# Side-chain substitutions in a nanobody against Cx9C motif-containing protein 4

A helical glutamine, able to both donate and accept hydrogen bonds, lay at the center of the site studied here on mitochondrial Cx9C motif-containing protein 4 from Sordariomycetes. The binder was a nanobody, numbered sequentially along its chain.

Target sequence: MAPEEDIQAKPPCHPRACAIQDCLTKNSYNEARCQHLIDALYDCCDAFYRKNGDDASTVSCPKPNLLRLKLSQRQKEQARRAQ

Starting nanobody: EVQLQASGGGFVQPGGSLRLSCAASGSTSGIYGIGWFRQAPGKEREFVSAIRADGSGTSYYADSVKGRFTISRDNSKNTVYLQMNSLRAEDTATYYCAPILYYAGLSDIEYWGQGTQVTVSS

Computed backbone of the complex, before any changes:
Amino acid sequence: MAPEEDIQAKPPCHPRACAIQDCLTKNSYNEARCQHLIDALYDCCDAFYRKNGDDASTVSCPKPNLLRLKLSQRQKEQARRAQ
Amino acid sequence: EVQLQASGGGFVQPGGSLRLSCAASGSTSGIYGIGWFRQAPGKEREFVSAIRADGSGTSYYADSVKGRFTISRDNSKNTVYLQMNSLRAEDTATYYCAPILYYAGLSDIEYWGQGTQVTVSS
């Protein structure tokens, strides 16, 4: 679960979002090298929406519908690789 | 929502220089930065360079272009530039500029727009 300080950041989840892009730009956008940071951001975004409702927003997070899609896609991908 | 248009491509000999432009319209608030990407025929799109949108001027480069390419921004014209020096045949590609969102990777960029062709050949 995301720590409360990341949810309370301004904008919410901003440190985790910056970490993703710092990693991607340093690794020539090789997403596989940054997957753990991407997953950590999605956890923060999920917690943000649980606390503040789906009408809240932050530039650090996809909208709730897109977040659910991305979480579902990651879960399916992880299940495929675990086979 | 920001709209980006790449331009400035052309034909150039090896060792030559070219400057690409990425004109922005709409709001850039809420994006991490503006990035340059390129795709050669038969290859996947790859990262070239990026500049932060936060006014810091912080810039990033792929290892293959570091020292040869310089990214910059002219805020008065809402335009990002990519100065490409010491061009090589392997730099031949269609170059695209795209907004970099905080939560999106390369596979998540949906709107690439039209690119600008750079051809490096003797």

All structures and binding effects described here were computed, and only experiments could confirm them.

Initially, the glutamine, target Q21, formed hydrogen bonds with the nanobody's CDR3 backbone at L101, Y102 and A104. CDR1 residue Y32 also touched Q21, while framework residues F47 and Y60 lay against target S28, Y29 and T25. Each variant was compared with its parent, the best design up to that point.

## Y to F at position 103 and D to R at position 108

Together, these CDR3 substitutions were predicted to destabilize the complex, and no reliable pose emerged. Y103 had rested on the target's S60, C61 and P62 loop. D108 had formed a salt bridge with target K70, despite lying near the acidic E31. Arginine may have been repelled by that lysine.

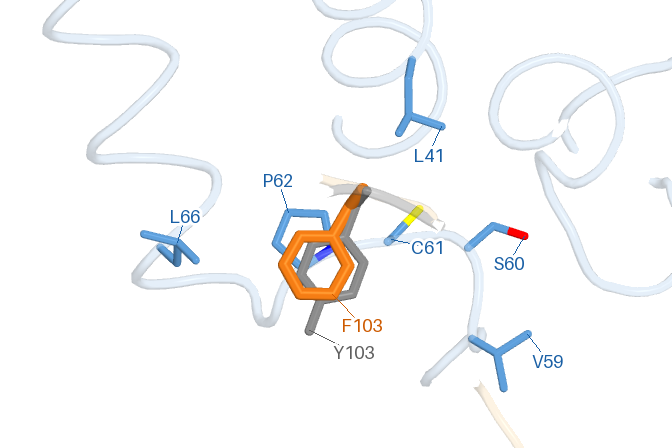
Y to F at position 103 near target S60, C61 and P62, with the old side chain gray, the new one orange and target residues blue. These views use one predicted model apiece and draw its polar contacts as dashes; the discussion ignores those that don't recur across predictions.

## I to L at position 100 and Y to L at position 103

This pair was also predicted to destabilize the complex. I100 had packed against target Q21 and Y29, and leucine at 103 removed the ring lying on the target loop. Without a trustworthy pose, neither substitution could be singled out.

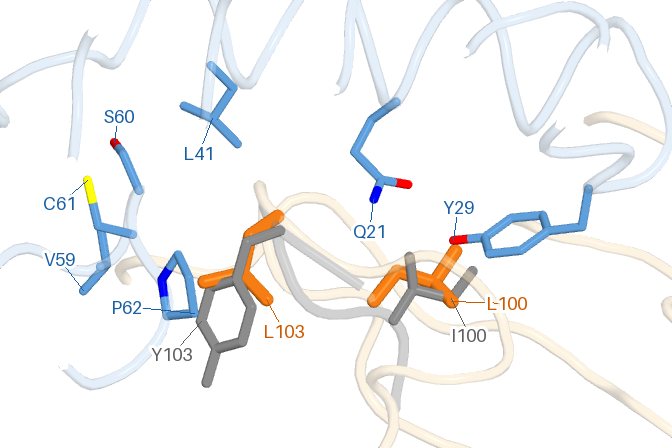
I to L at position 100 and Y to L at position 103, with target Q21, Y29 and S60 to P62.

## L to K at position 101

Lysine left predicted stability about the same. Its backbone kept the hydrogen bond to target Q21, an interaction that needs no particular side chain. Elsewhere, nanobody Y32 lost its hydrogen bond to target D22.

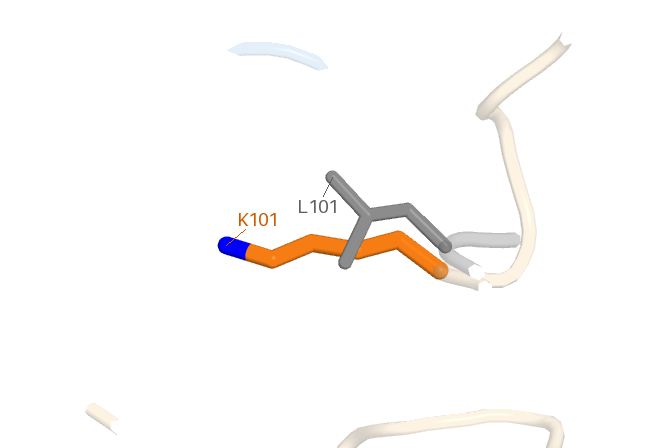
L to K at position 101, with no target residue close enough to draw.

## Y to R at position 102 and S to K at position 107

The combination was predicted to destabilize the complex and gave no dependable pose. Y102 had packed against target H14, A17 and V59, and S107 had hydrogen-bonded to target E31. Either long, charged replacement could have disturbed these contacts.

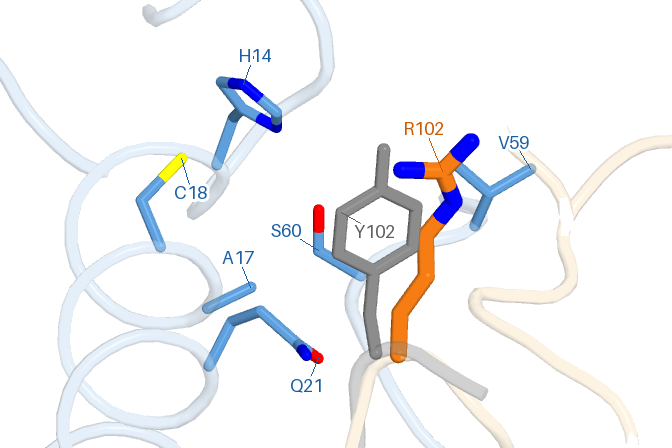
Y to R at position 102, with target H14, A17, Q21 and V59.

## Y to F at position 103 and D to L at position 108

Predicted stability hardly changed. F103 retained the contacts with target S60, C61 and P62, suggesting that the hydroxyl was dispensable. L108 packed against target K70 in place of the salt bridge. Since F103 was tolerated here, arginine at 108 probably accounted for the first variant's loss.

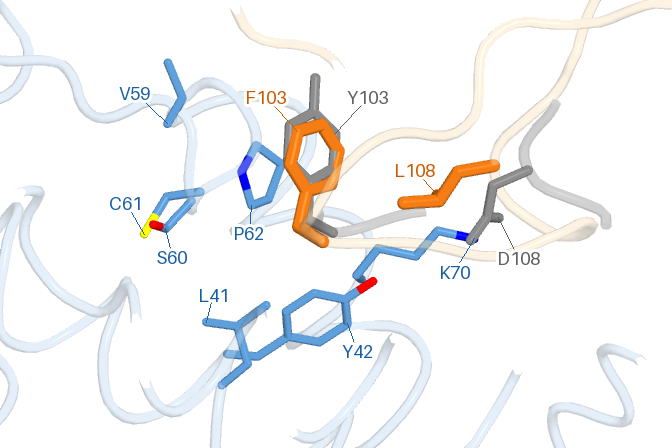
Y to F at position 103 and D to L at position 108, with target S60, C61, P62 and K70.

## L to R at position 106

This substitution was predicted to be roughly neutral. L106 had packed on target Y29 and made a backbone hydrogen bond to E31, whereas arginine only grazed E31. Nanobody S107 lost its backbone bond to E31, and Y32 its bond to target D22. These contacts apparently contributed little overall.

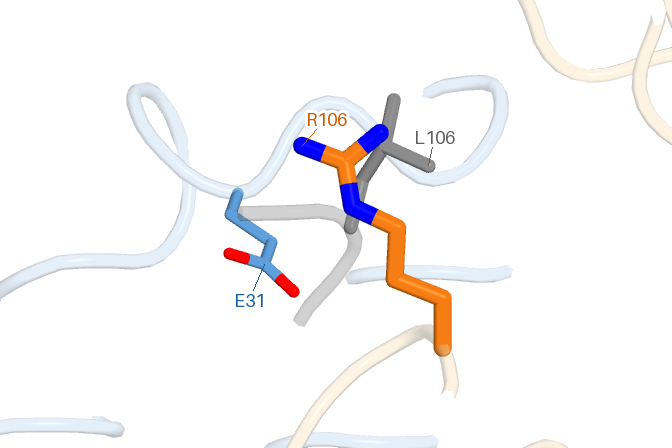
L to R at position 106 beside target E31, with the old binder superimposed on the new pose.

## I to L at position 100

On its own, this substitution neither stabilized nor destabilized the modelled complex appreciably. Leucine lost contact with target Q21 but remained against Y29. This pointed to leucine at 103 as the likelier liability in the earlier pair.

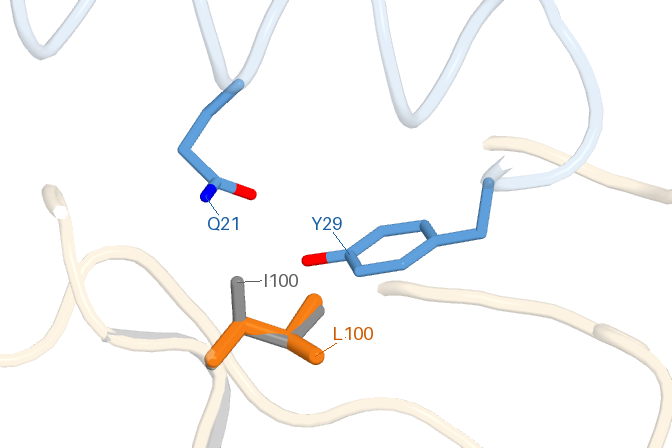
I to L at position 100, with target Q21 and Y29.

## L to I at position 101

Isoleucine had little predicted effect. The backbone hydrogen bond to target Q21 persisted, consistent with a side chain that had no direct role at the interface.

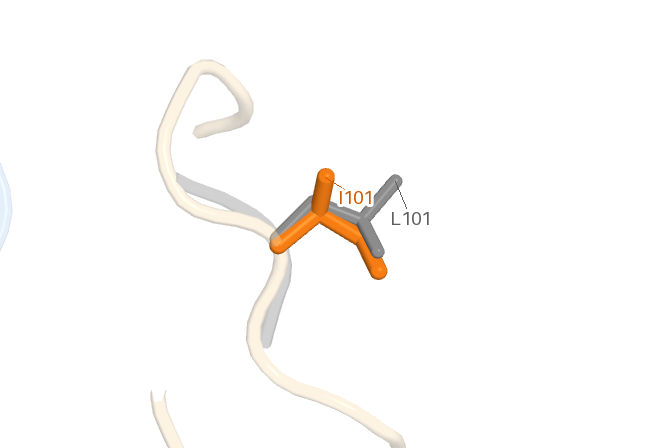
L to I at position 101, where no target residue lies near enough to be shown.

## Y to H at position 102 and Y to N at position 103

These substitutions were predicted to destabilize the complex, leaving its pose uncertain. The smaller polar side chains probably could not cover the target surface from H14 and A17 to P62 as the tyrosines had, although their separate effects were unresolved.

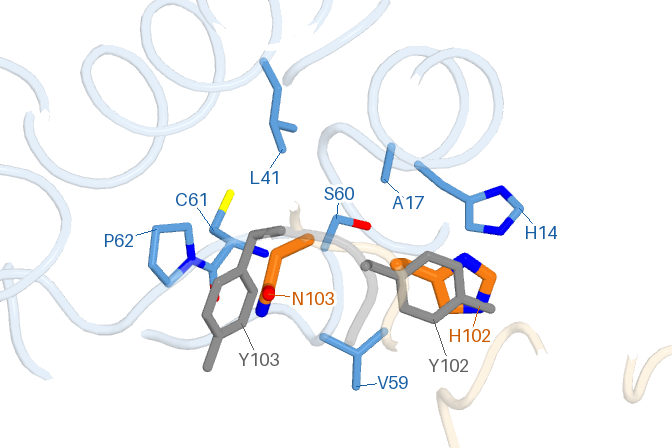
Y to H at position 102 and Y to N at position 103, with target H14, A17 and V59 to P62.

## L to F at position 106

With phenylalanine, computed stability was essentially unchanged. Like leucine, it packed on target Y29 and kept the backbone hydrogen bond to E31, so the ring offered no evident advantage.

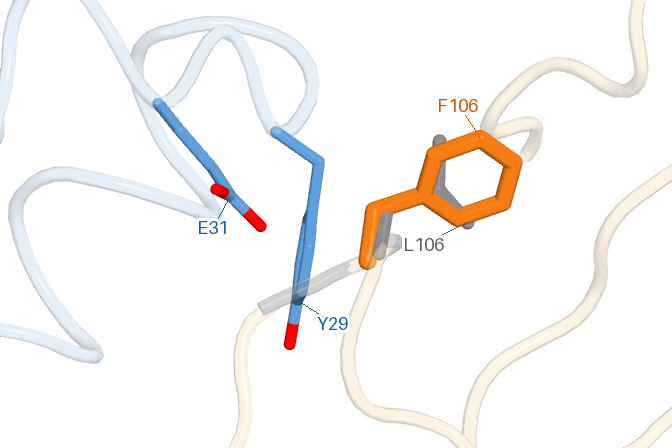
L to F at position 106, with target Y29 and E31.

## G to R at position 105

Arginine was predicted to stabilize the complex greatly, and this variant became the parent. Glycine had only brushed target L24, Y29 and E31. R105 packed against target E31 and I38 and formed a salt bridge with E31, although it also approached the positive K70.

The gain came even though nanobody I100 lost contact with target Y29 and S107 stopped hydrogen-bonding to E31. Filling the space left by glycine, pairing charges, or both could have been responsible.

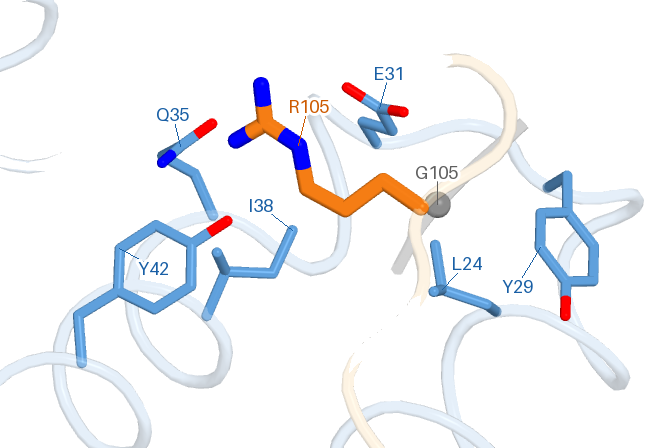
G to R at position 105, with target L24, Y29, E31 and I38.

## Y to Q at position 102

Glutamine was predicted to destabilize the complex severely, and no credible pose was obtained. In the parent, Y102 covered target H14, A17, C18 and V59 while its backbone bonded to Q21. A flexible amide was probably a poor substitute for a broad ring on this largely nonpolar patch.

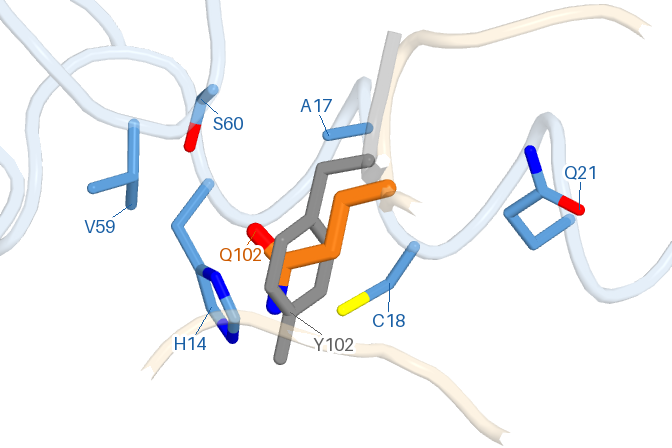
Y to Q at position 102, with target H14, A17, C18 and V59.

## Y to F at position 32 and R to V at position 105

The pair was predicted to stabilize the complex, and both substitutions were carried forward. In CDR1, F32 kept the contact with target Q21 and added T25. V105 still packed against target E31 and I38, shedding both the salt bridge and the like charge near K70. Nanobody I100 regained target Y29, while L106 lost its backbone bond to E31.

Neither substitution could take sole credit, but the result suggested that packing at 105 mattered more than charge.

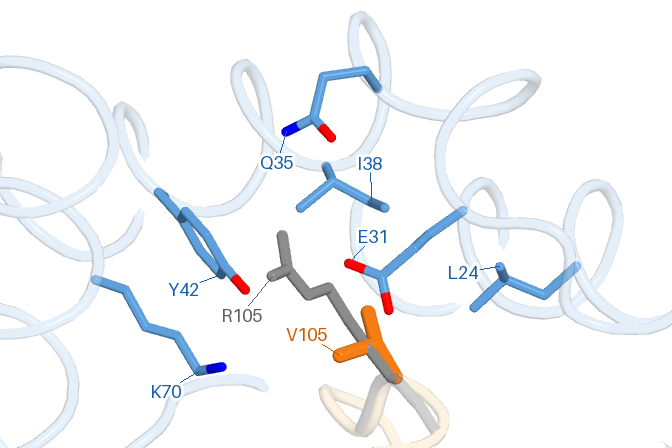
R to V at position 105, with target E31, I38 and K70.

## G to M at position 30 and V to W at position 105

A large destabilization was predicted for this variant. In CDR1, M30 packed on target V59, which glycine had scarcely reached. W105 retained target E31 and I38, added L24 and Y42, and hydrogen-bonded to E31. Nanobody F32 gained target C18 and Y60 gained D22, but I100 lost Y29.

The added contacts did not explain the outcome. The bulky indole may have shifted the binder, though methionine could also have contributed.

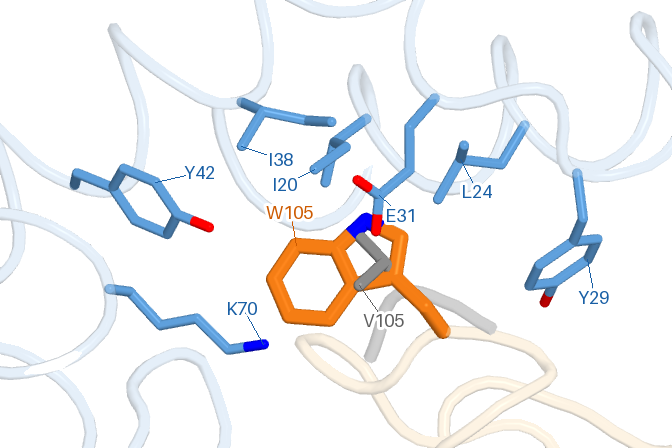
V to W at position 105, with target L24, E31, I38 and Y42.

## Y to Q at position 103 and D to N at position 108

These substitutions were predicted to destabilize the complex sharply, with no reliable pose. They removed the ring lying on target S60 to P62 and the charge paired with target K70. Because an uncharged residue at 108 had been tolerated in an earlier parent, the missing ring was the likelier cause.

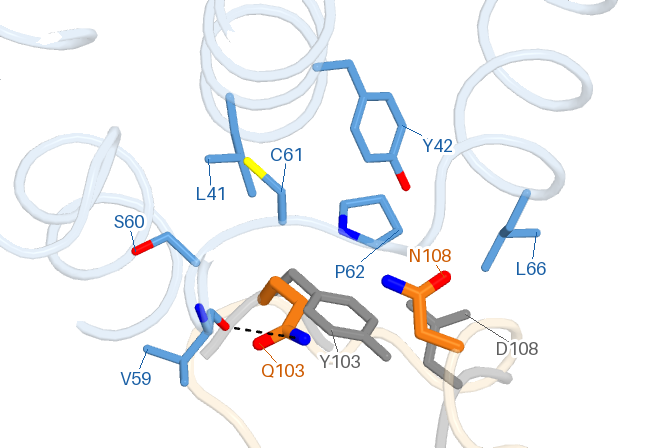
Y to Q at position 103 and D to N at position 108, with target Y42, S60, C61 and P62.

## L to K at position 101 in the F32, V105 parent

This time lysine was predicted to stabilize the complex, and it was retained. K101 lost the backbone hydrogen bond to target Q21 and made only slight contact with it, while nanobody I109 gained packing on target Y29. Lysine's own contacts could not explain the gain, which may have reflected an adjustment of CDR3 specific to this parent.

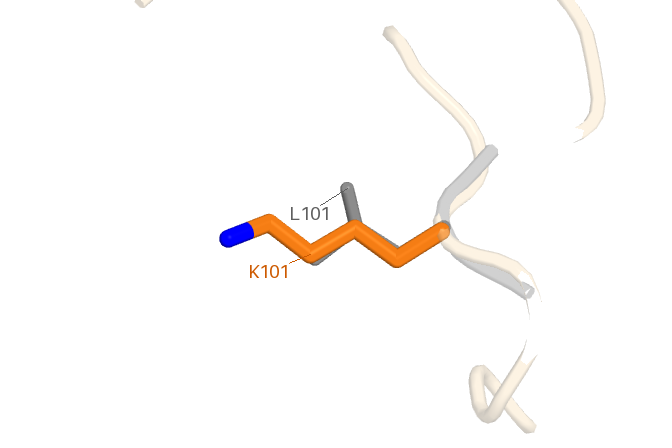
L to K at position 101, with no target residue within drawing range.

## V to Y at position 105

Tyrosine was predicted to destabilize the complex strongly. It touched target L24 and E31 but lost I38, and nanobody I109 no longer packed on target Y29. Taken with the tryptophan variant, this suggested that the site accommodated compact valine or flexible arginine better than a large, rigid ring.

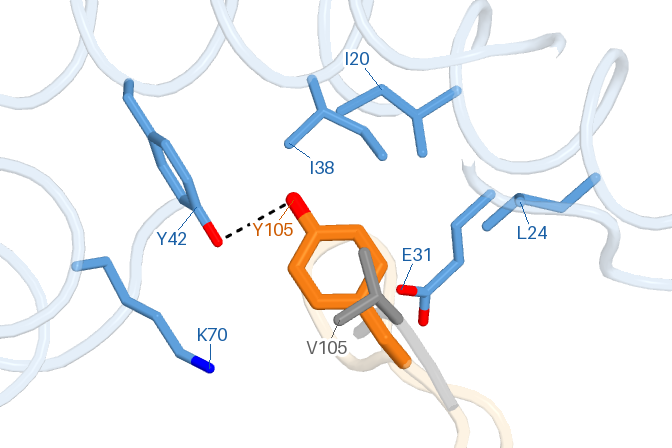
V to Y at position 105, with target L24, E31 and I38.

## Y to S at position 102

For serine, the prediction was a large destabilization. The backbone bond to target Q21 survived, but packing on H14, A17, C18 and V59 disappeared. New contacts from nanobody R52 (a salt bridge), Y60 and L106 to target D22, K26 and Y29, respectively, did not compensate. The tyrosine side chain thus appeared to be an anchor.

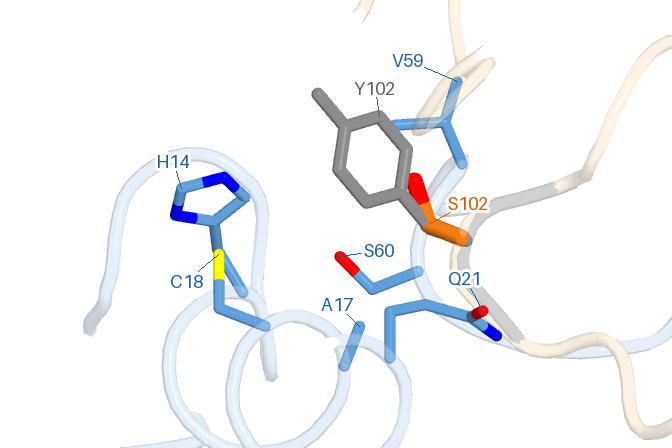
Y to S at position 102, with target H14, A17, C18, Q21 and V59.

## The resulting design and the target's preferences

The best design carried Y to F at position 32, L to K at position 101 and G to V at position 105. Its complex was predicted to be far more stable than the starting one, with a confidently modelled interface.

Final nanobody: EVQLQASGGGFVQPGGSLRLSCAASGSTSGIFGIGWFRQAPGKEREFVSAIRADGSGTSYYADSVKGRFTISRDNSKNTVYLQMNSLRAEDTATYYCAPIKYYAVLSDIEYWGQGTQVTVSS

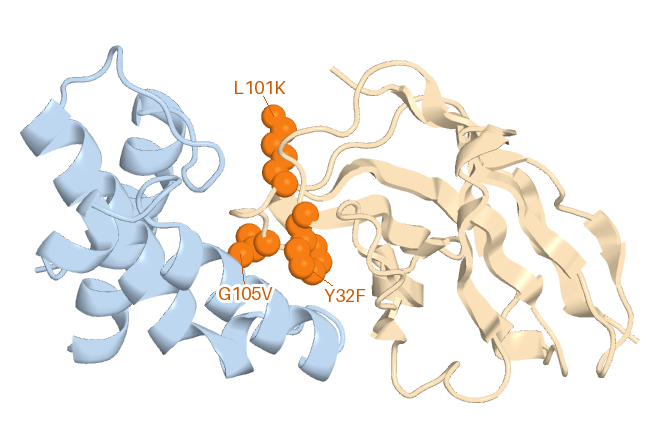
The final complex, with the target pale blue, the binder pale orange and side chains that differ from the start as orange spheres.

The predictions favored tyrosine at nanobody position 102, covering target H14, A17, C18 and V59, and an aromatic ring at 103, against S60 to P62. They also favored a side chain at 105 that reached target E31 and I38, with valine sufficient. Around this core, the backbone at 102 and 104 hydrogen-bonded to target Q21, F32 packed on Q21 and T25, and F47, I100 and I109 lay against target Y29.

Positions 100 and 106 tolerated the single substitutions tried, while the benefit of lysine at 101 depended on the parent. Position 108, facing target K70, accepted aspartate or leucine. The predictions argued against arginine at 108, large aromatic rings at 105, and nonaromatic or smaller polar replacements at 102 and 103.